# Side-chain swaps in a minibinder against a SnoaL-like domain-containing protein

The target was a SnoaL-like domain-containing protein.

Target sequence: MSDEQQSQDHIALITRFYEAFSRLDAEAMSACYSDDVLFSDPVFGELRGREAGDMWRMLTARAKDFSVRFDNVRADGRSGAAHWVATYLFSQTGRTVVNDIQARFVFRDGKICEHHDSFDLWRWSRQALGAKGLLLGWTPVVQNAIRTQAHKGLKAYRRNA

Starting binder sequence: GPEEQAEQNAWMLSYLSEVLKGFKAVLKEAEQMIKDGIDVEKAKARKKSLLRTIAILEKEYAEIAAQ

Structure prediction before any mutation:
């Protein structure tokens, strides 16, 4: 397969992932991943294998007022990137979040084997948690509490799924 | 609705519990520094700030728990 064809196939793969996300189709999102995928972001940290797909299943099942836009999709035979913005109601507090995310991807055998999202966790926490939690959102204490709550939620989801 | 609010309250109480645990651990560190005579004036100032923060968070916790 030519380098140009691999790049186009990987761009299409990223595009399929976000189009599936826009439809809240977690099975189509997970189908873009290898079985041993490594996912990471500032809230969940690292998730591996089925944990990553289960996170998307949980998030799409709980989505309220959700929209996604994505752009600047680019890839070669080894890696890719995209910019995306999620808008949603954070159901745990009833607050609206607009999260601006830079995604990086690594590919293997026509699948995503690594997916790393980066975004500003303090900006996220100010939106999601509101004014009274906001002033401390930059502290390791608050950021660790957010991560702990995210892992608790995923663990509970996976146990009941 | 009322059931959605109850779920949100429960989540916020769990979150605040984790935050309080974290700040209480940092408070214990400051108290140990005072006891050990290490950076005593700085540790005293940190302890004072932490006690104010913890009091605010405990008040928030109690208000939500009473709903």
């Amino acid at each position: 397969m030519s380098d140009e064809q691999q790049s186009q196939d990987h761009i299409a793969l990223i595009t399929r992932f976000y189009e599936a996300f826009s439809r809240l189709d977690a099975e189509a999102m997970s189908a873009c991943y290898s079985d041993d995928v490594l996912f990471s972001d500032p809230v969940f940290g690292e998730l591996r294998g089925r944990e990553a797909g289960d996170m998307w299943r949980m998030l799409t099942a709980r989505a309220k007022d959700f929209s996604v836009r994505f752009d600047n999709v680019r890839a070669d035979g080894r890696s890719g990137a995209a910019h995306w913005v999620a808008t949603y109601l954070f159901s745990q507090t009833g607050r609206t979040v607009v999260n601006d995310i830079q995604a990086r991807f690594v590919f293997r055998d026509g699948k995503i084997c690594e997916h790393h999202d980066s975004f500003d966790l303090w900006r996220w926490s100010r939106q999601a948690l509101g004014a009274k939690g906001l002033l401390l959102g930059w502290t390791p204490v608050v950021q660790n509490a957010i991560r702990t709550q995210a892992h608790k939620g995923l663990k509970a989801y996976r146990r009941n799924a | 609705g009322p059931e959605e609010q109850a779920e949100q309250n429960a989540w916020m109480l769990s979150y605040l519990s984790e935050v309080l645990k974290g700040f209480k651990a940092v408070l214990k560190e400051a108290e140990q520094m005072i006891k050990d005579g290490i950076d005593v004036e700085k540790a005293k100032a940190r302890k004072k700030s932490l006690l104010r923060t913890i009091a605010i968070l405990e008040k928030e916790y109690a208000e939500i728990a009473a709903q």

All structures and binding effects described here were computed, and none was measured.

## The middle of helix 1

The first design combined V19→I and G22→L. In the starting binder, V19 grazed target V141, V142 and A145, and G22 just reached target V141. Predicted binding went down sharply. No reliable bound pose emerged, so the new contacts were unknown, but these positions may have had too little room for larger side chains. The starting binder remained the incumbent.

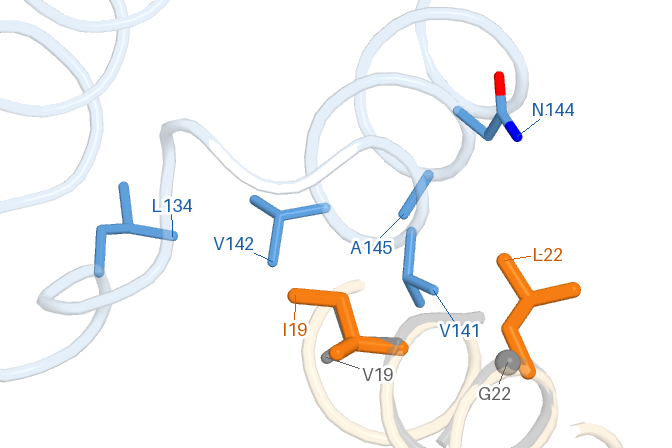
V19→I and G22→L near target V141, V142 and A145, with old side chains in gray, new ones in orange and target residues in blue. Dashes in these pictures mark polar contacts in a single prediction; the discussion ignores those that don't recur across predictions.

The next design paired Y15→S with T53→S on helix 2. Y15 had packed against target L129, A145 and Q149, and T53 against target L136. The pair badly hurt modelled binding and was dropped. The binder could not be placed with confidence. Serine probably left empty much of the space the tyrosine ring had filled, although the two swaps were not separated.

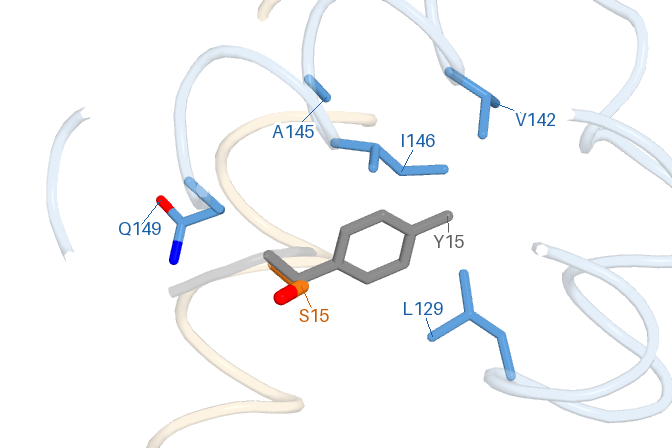
Y15→S beside target L129, A145, I146 and Q149.

Y15→E and E18→D replaced the same ring and shortened a glutamate that had rested on target A145 and T148 and formed a salt bridge with target K152. As a result, predicted affinity decreased steeply, and the incumbent stayed. The pose was uncertain. A charge beside the nonpolar target L129 would plausibly be costly, and the shorter reach at position 18 may have contributed.

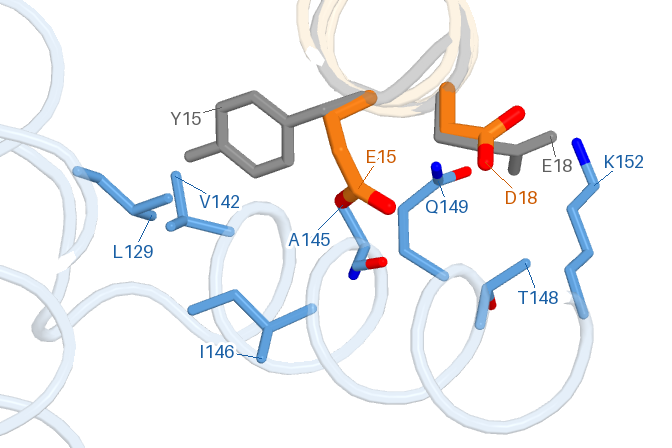
Y15→E and E18→D, laid onto the incumbent's pose, with target L129, A145, T148 and K152.

Another design joined Q8→T, S14→L and Y15→S. Q8 had hydrogen-bonded to the backbone of target S91 and lain against target Q92 and T93, while S14 had hydrogen-bonded to target Q149, which Y15 also touched. This variant lost much of its computed affinity and was discarded. It had no dependable pose. Both designs containing S15 had now fared poorly, consistent with a need for the ring, though lost hydrogen bonds could also have mattered here.

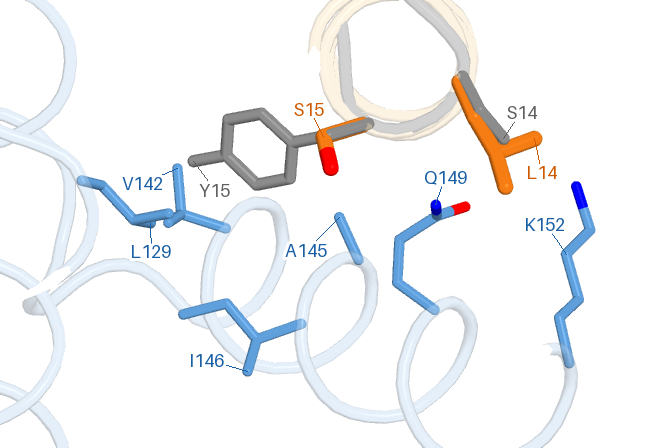
Y15→S and S14→L, laid onto the incumbent's pose, with target L129, A145 and Q149.

## The flanks of helix 1 and the face of helix 2

G22→L was next combined with E60→I. G22 had lain at the edge of target V141, and E60 on helix 2 had leaned on target K132. Predicted binding fell far below that of the incumbent, which was retained. No trustworthy complex was obtained. Crowding at position 22 was one possible cause, and removing an acid from beside a lysine was another.

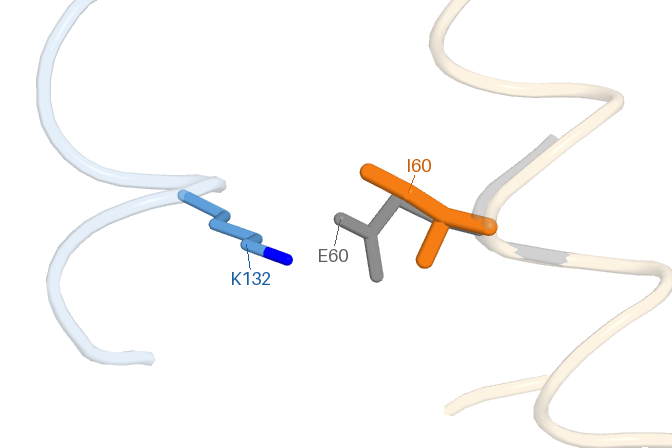
E60→I, laid onto the incumbent's pose, beside target K132.

M12→V, E18→Q and F23→L came together. M12 had brushed target T93, E18 had paired with target K152, and F23 had covered a nonpolar patch formed by target L136, V141 and V142. The combination hurt modelled binding and was not kept. With the pose unresolved, neither the lost charge nor either smaller side chain could be singled out as the cause.

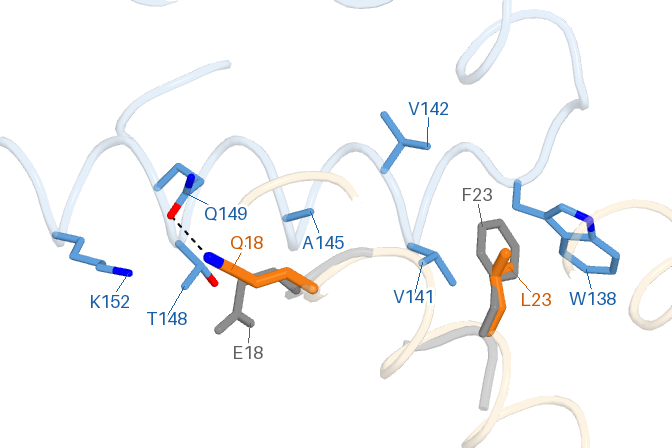
E18→Q and F23→L with target V141, V142, T148 and K152.

The following design carried Q8→H, S14→L and G22→Y. Q8 and S14 had made hydrogen bonds to target S91 and Q149, respectively, and G22 had scarcely met target V141. With these swaps, expected affinity decreased greatly, leaving the incumbent in place. The binder found no convincing pose. Every design that enlarged G22 had done poorly, which suggested limited space there, but each had carried other swaps too.

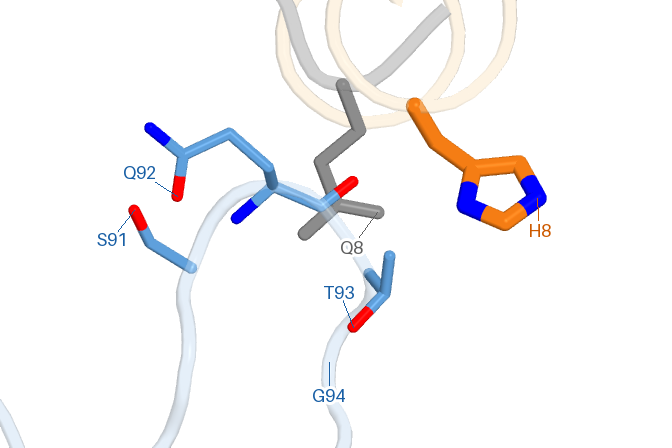
Q8→H beside target S91, Q92, T93 and G94.

## Around target L136

M12→S and F23→V shrank the methionine near target T93 and the ring that lay on target L136, V141 and V142. The variant lost predicted affinity and was set aside. S12 made no lasting contact, and V23 only skimmed target W138 and V141. Reduced cover of the nonpolar patch may have contributed, but so may the loss of methionine.

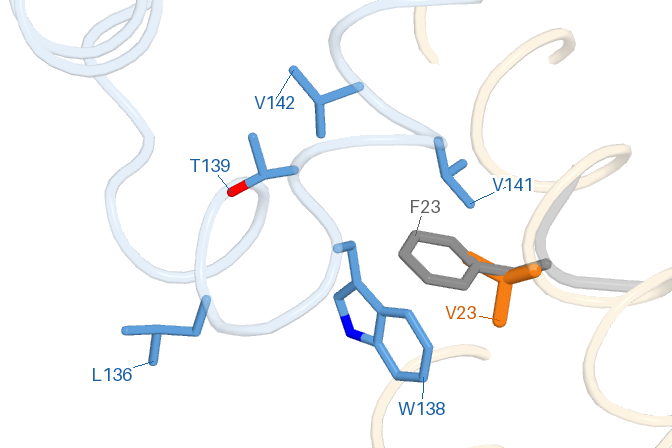
F23→V with target L136, W138, V141 and V142.

F23→N and T53→Q changed that same ring and the helix 2 threonine, both of which had rested on target L136. Predicted binding went up, and this design became the incumbent. N23 only grazed target L136 and V141, while Q53 packed against target L136 and binder L57 newly joined it there. Closer engagement by helix 2 may have offset the missing ring, though neither swap could be credited alone. A large nonpolar residue at position 23 was evidently not essential.

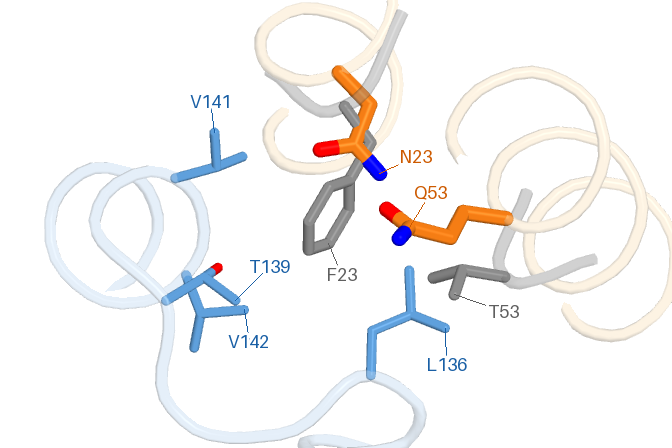
F23→N and T53→Q around target L136, V141 and V142.

On this background, S49→L altered a helix 2 serine that had no stable contact with the target. The swap hurt computed binding and was not carried forward. L49 also made no lasting contact, although binder E60 gained a salt bridge with target K132. These contacts did not explain the loss.

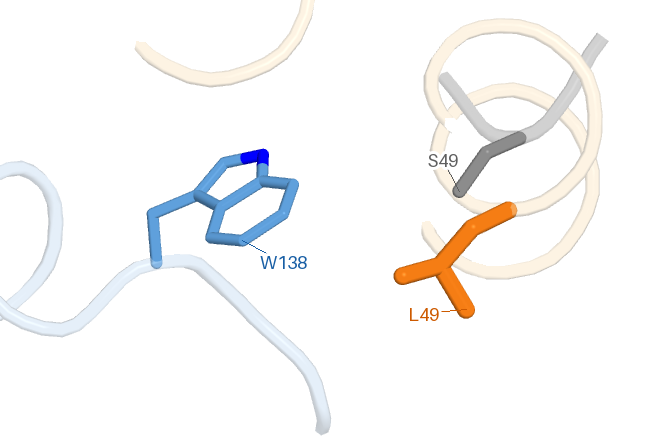
S49→L with target W138.

## Along target A145 and Q149

Y15→F removed a single hydroxyl. In the incumbent, Y15 had packed against target L129, G133, A145 and Q149 and hydrogen-bonded to the backbone of target G133. As a result of the swap, predicted affinity increased, and F15 joined N23 and Q53 in a new incumbent. The ring lost its contacts with target G133, kept the others and added target I146. This largely nonpolar site probably suited a plain ring better, since a buried hydroxyl must shed water and its hydrogen bond does not always repay that cost.

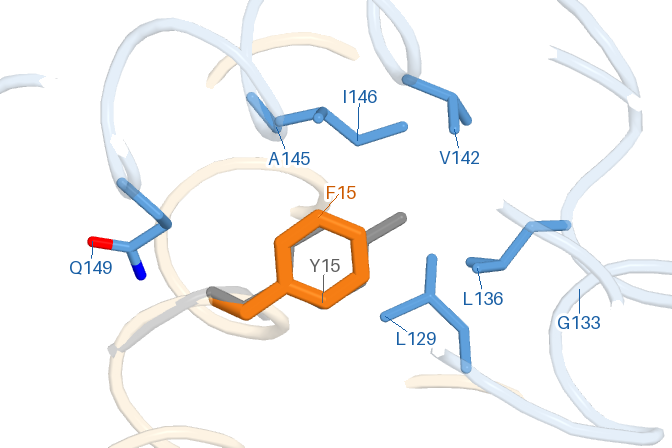
Y15→F among target L129, G133, A145, I146 and Q149.

E18→D and Q53→I followed. E18 had lain on target A145 and T148, and Q53 by then touched target L136 only lightly. The variant kept about the same modelled affinity and did not displace the incumbent. D18 stayed on target A145, lost target T148, and gained a hydrogen bond to target Q149 and a salt bridge with target K152. I53 had no persistent contact. The new polar bonds may have been worth little in competition with water, or may have been balanced by lost packing.

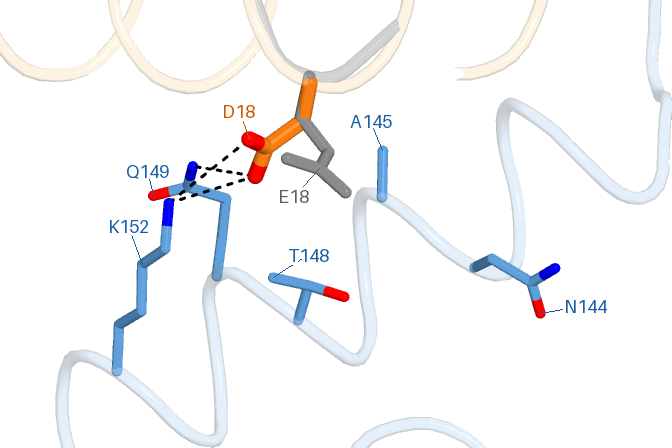
E18→D with target A145, T148, Q149 and K152.

## Target K132 and the S91–T93 loop

E60→D shortened, by one carbon, the acid that had lain against target K132. Predicted binding went down by a large margin, so E60 was retained. D60 still packed against that lysine and also formed a salt bridge with it. The contacts did not account for the drop, but they showed that an added salt bridge was no guarantee of a better design.

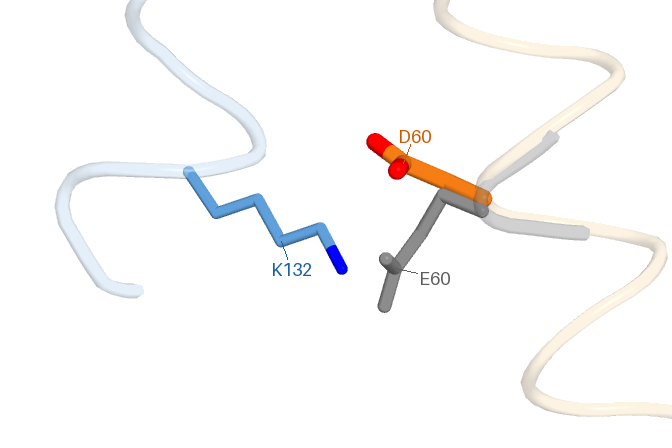
E60→D beside target K132.

Q8→A and W11→N were then tried together with E60→D. Q8 had held the target's S91–T93 loop, W11 had spanned target F90, Q92, T93, L129 and Q149, and E60 had met target K132. The set severely hurt expected binding and was rejected. No credible pose remained. Asparagine could hardly replace the broad surface of tryptophan, but E60→D had been very damaging alone, so the cost of the other swaps was unknown.

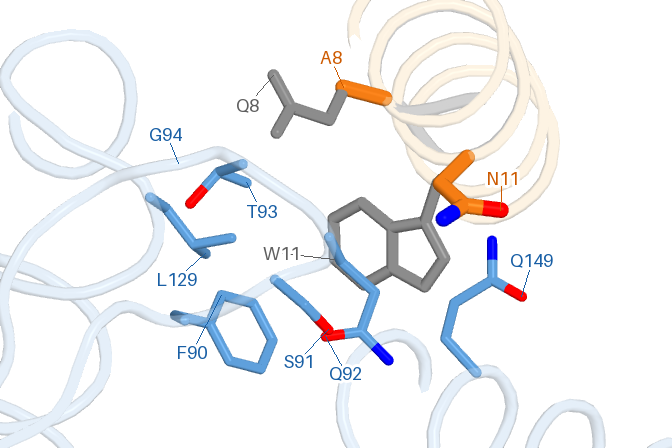
W11→N and Q8→A, laid onto the incumbent's pose, with target F90, S91, Q92, T93 and L129.

## Binder positions 14 to 23 and the neighboring helix

S14→D, N23→F and Q53→I made up the next design. S14 had hydrogen-bonded to target Q149, while N23 and Q53 had made only glancing contact with target V141 and L136, respectively. With these swaps, predicted affinity increased, and all three passed into the new incumbent. D14 made a backbone hydrogen bond to target Q149, the restored F23 covered target L136, V141 and V142, and I53 settled on target L136. Binder M12 and V19 also gained packing on target K132 and V142, respectively. Because I53 had made no stable contact alongside N23, F23 and I53 may have worked as a pair, although a contribution from D14 could not be excluded.

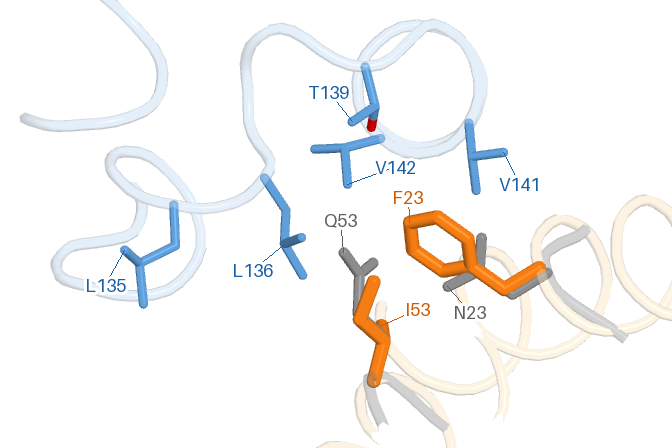
N23→F and Q53→I around target L136, V141 and V142.

K21→S replaced a lysine that had no regular contact with the target. The variant essentially kept its computed affinity, and the incumbent stood. S21 likewise made no stable contact, which suggested that this position contributed little to the interface.

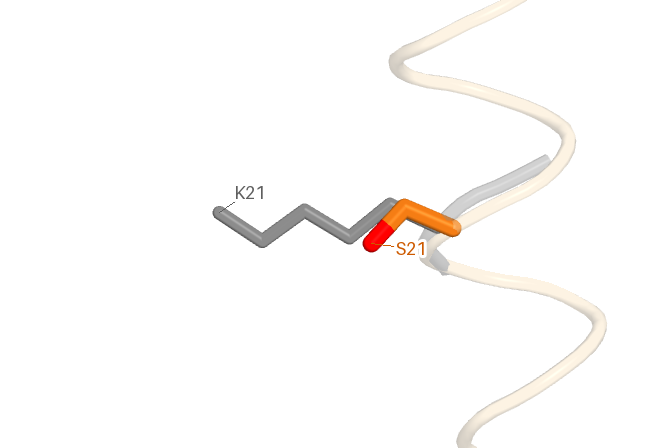
K21→S, with no target residue close enough to be drawn.

F15→P replaced the ring seated among target L129, A145, I146 and Q149. Predicted binding went down drastically, and F15 was kept. The complex could not be modelled reliably. Proline removed the aromatic surface and, lacking a backbone amide hydrogen, probably disturbed helix 1 as well.

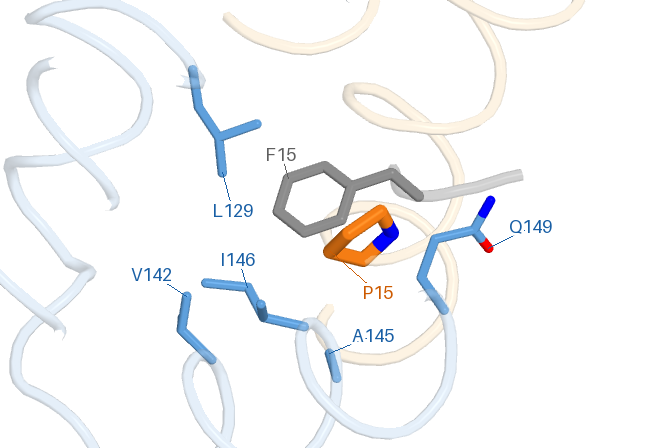
F15→P with target L129, A145, I146 and Q149.

## The whole interface

The best design differed from the start by S14→D, Y15→F and T53→I, with position 23 back at phenylalanine. Its predicted binding was far better than that of the starting binder, and its interface was modelled with confidence.

Final binder sequence: GPEEQAEQNAWMLDFLSEVLKGFKAVLKEAEQMIKDGIDVEKAKARKKSLLRIIAILEKEYAEIAAQ

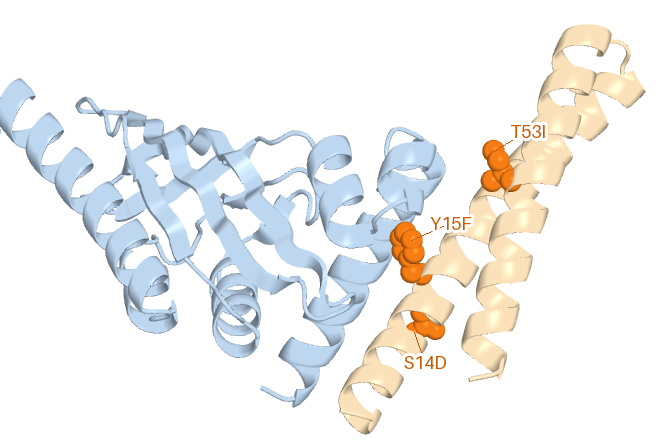
The final complex, with the target in pale blue, the binder in pale orange and the side chains that differ from the start as orange spheres.

The predictions favored a row of aromatic side chains along binder helix 1. The clearest evidence was at position 15, where phenylalanine outperformed tyrosine against target L129, A145, I146 and Q149. W11 linked the target's F90–T93 stretch to its helices, though it was never changed alone. The patch around target L136 was best served by F23 and I53 in the design that also carried D14, while N23 with Q53 was a workable alternative. Binder M12 and V19 added nonpolar packing.

Around this core, the favored design kept polar partners: binder E4 for target K64, Q8 for the backbone of target S91, D14 for target Q149, and an acid at position 18 beside target A145. At position 60, facing target K132, glutamate was strongly preferred to aspartate. The predictions disfavored proline at position 15 and leucine at position 49. On the weaker evidence of combined swaps, they also argued against serine or glutamate at position 15, bulky residues at position 22, and replacing Q8 or M12.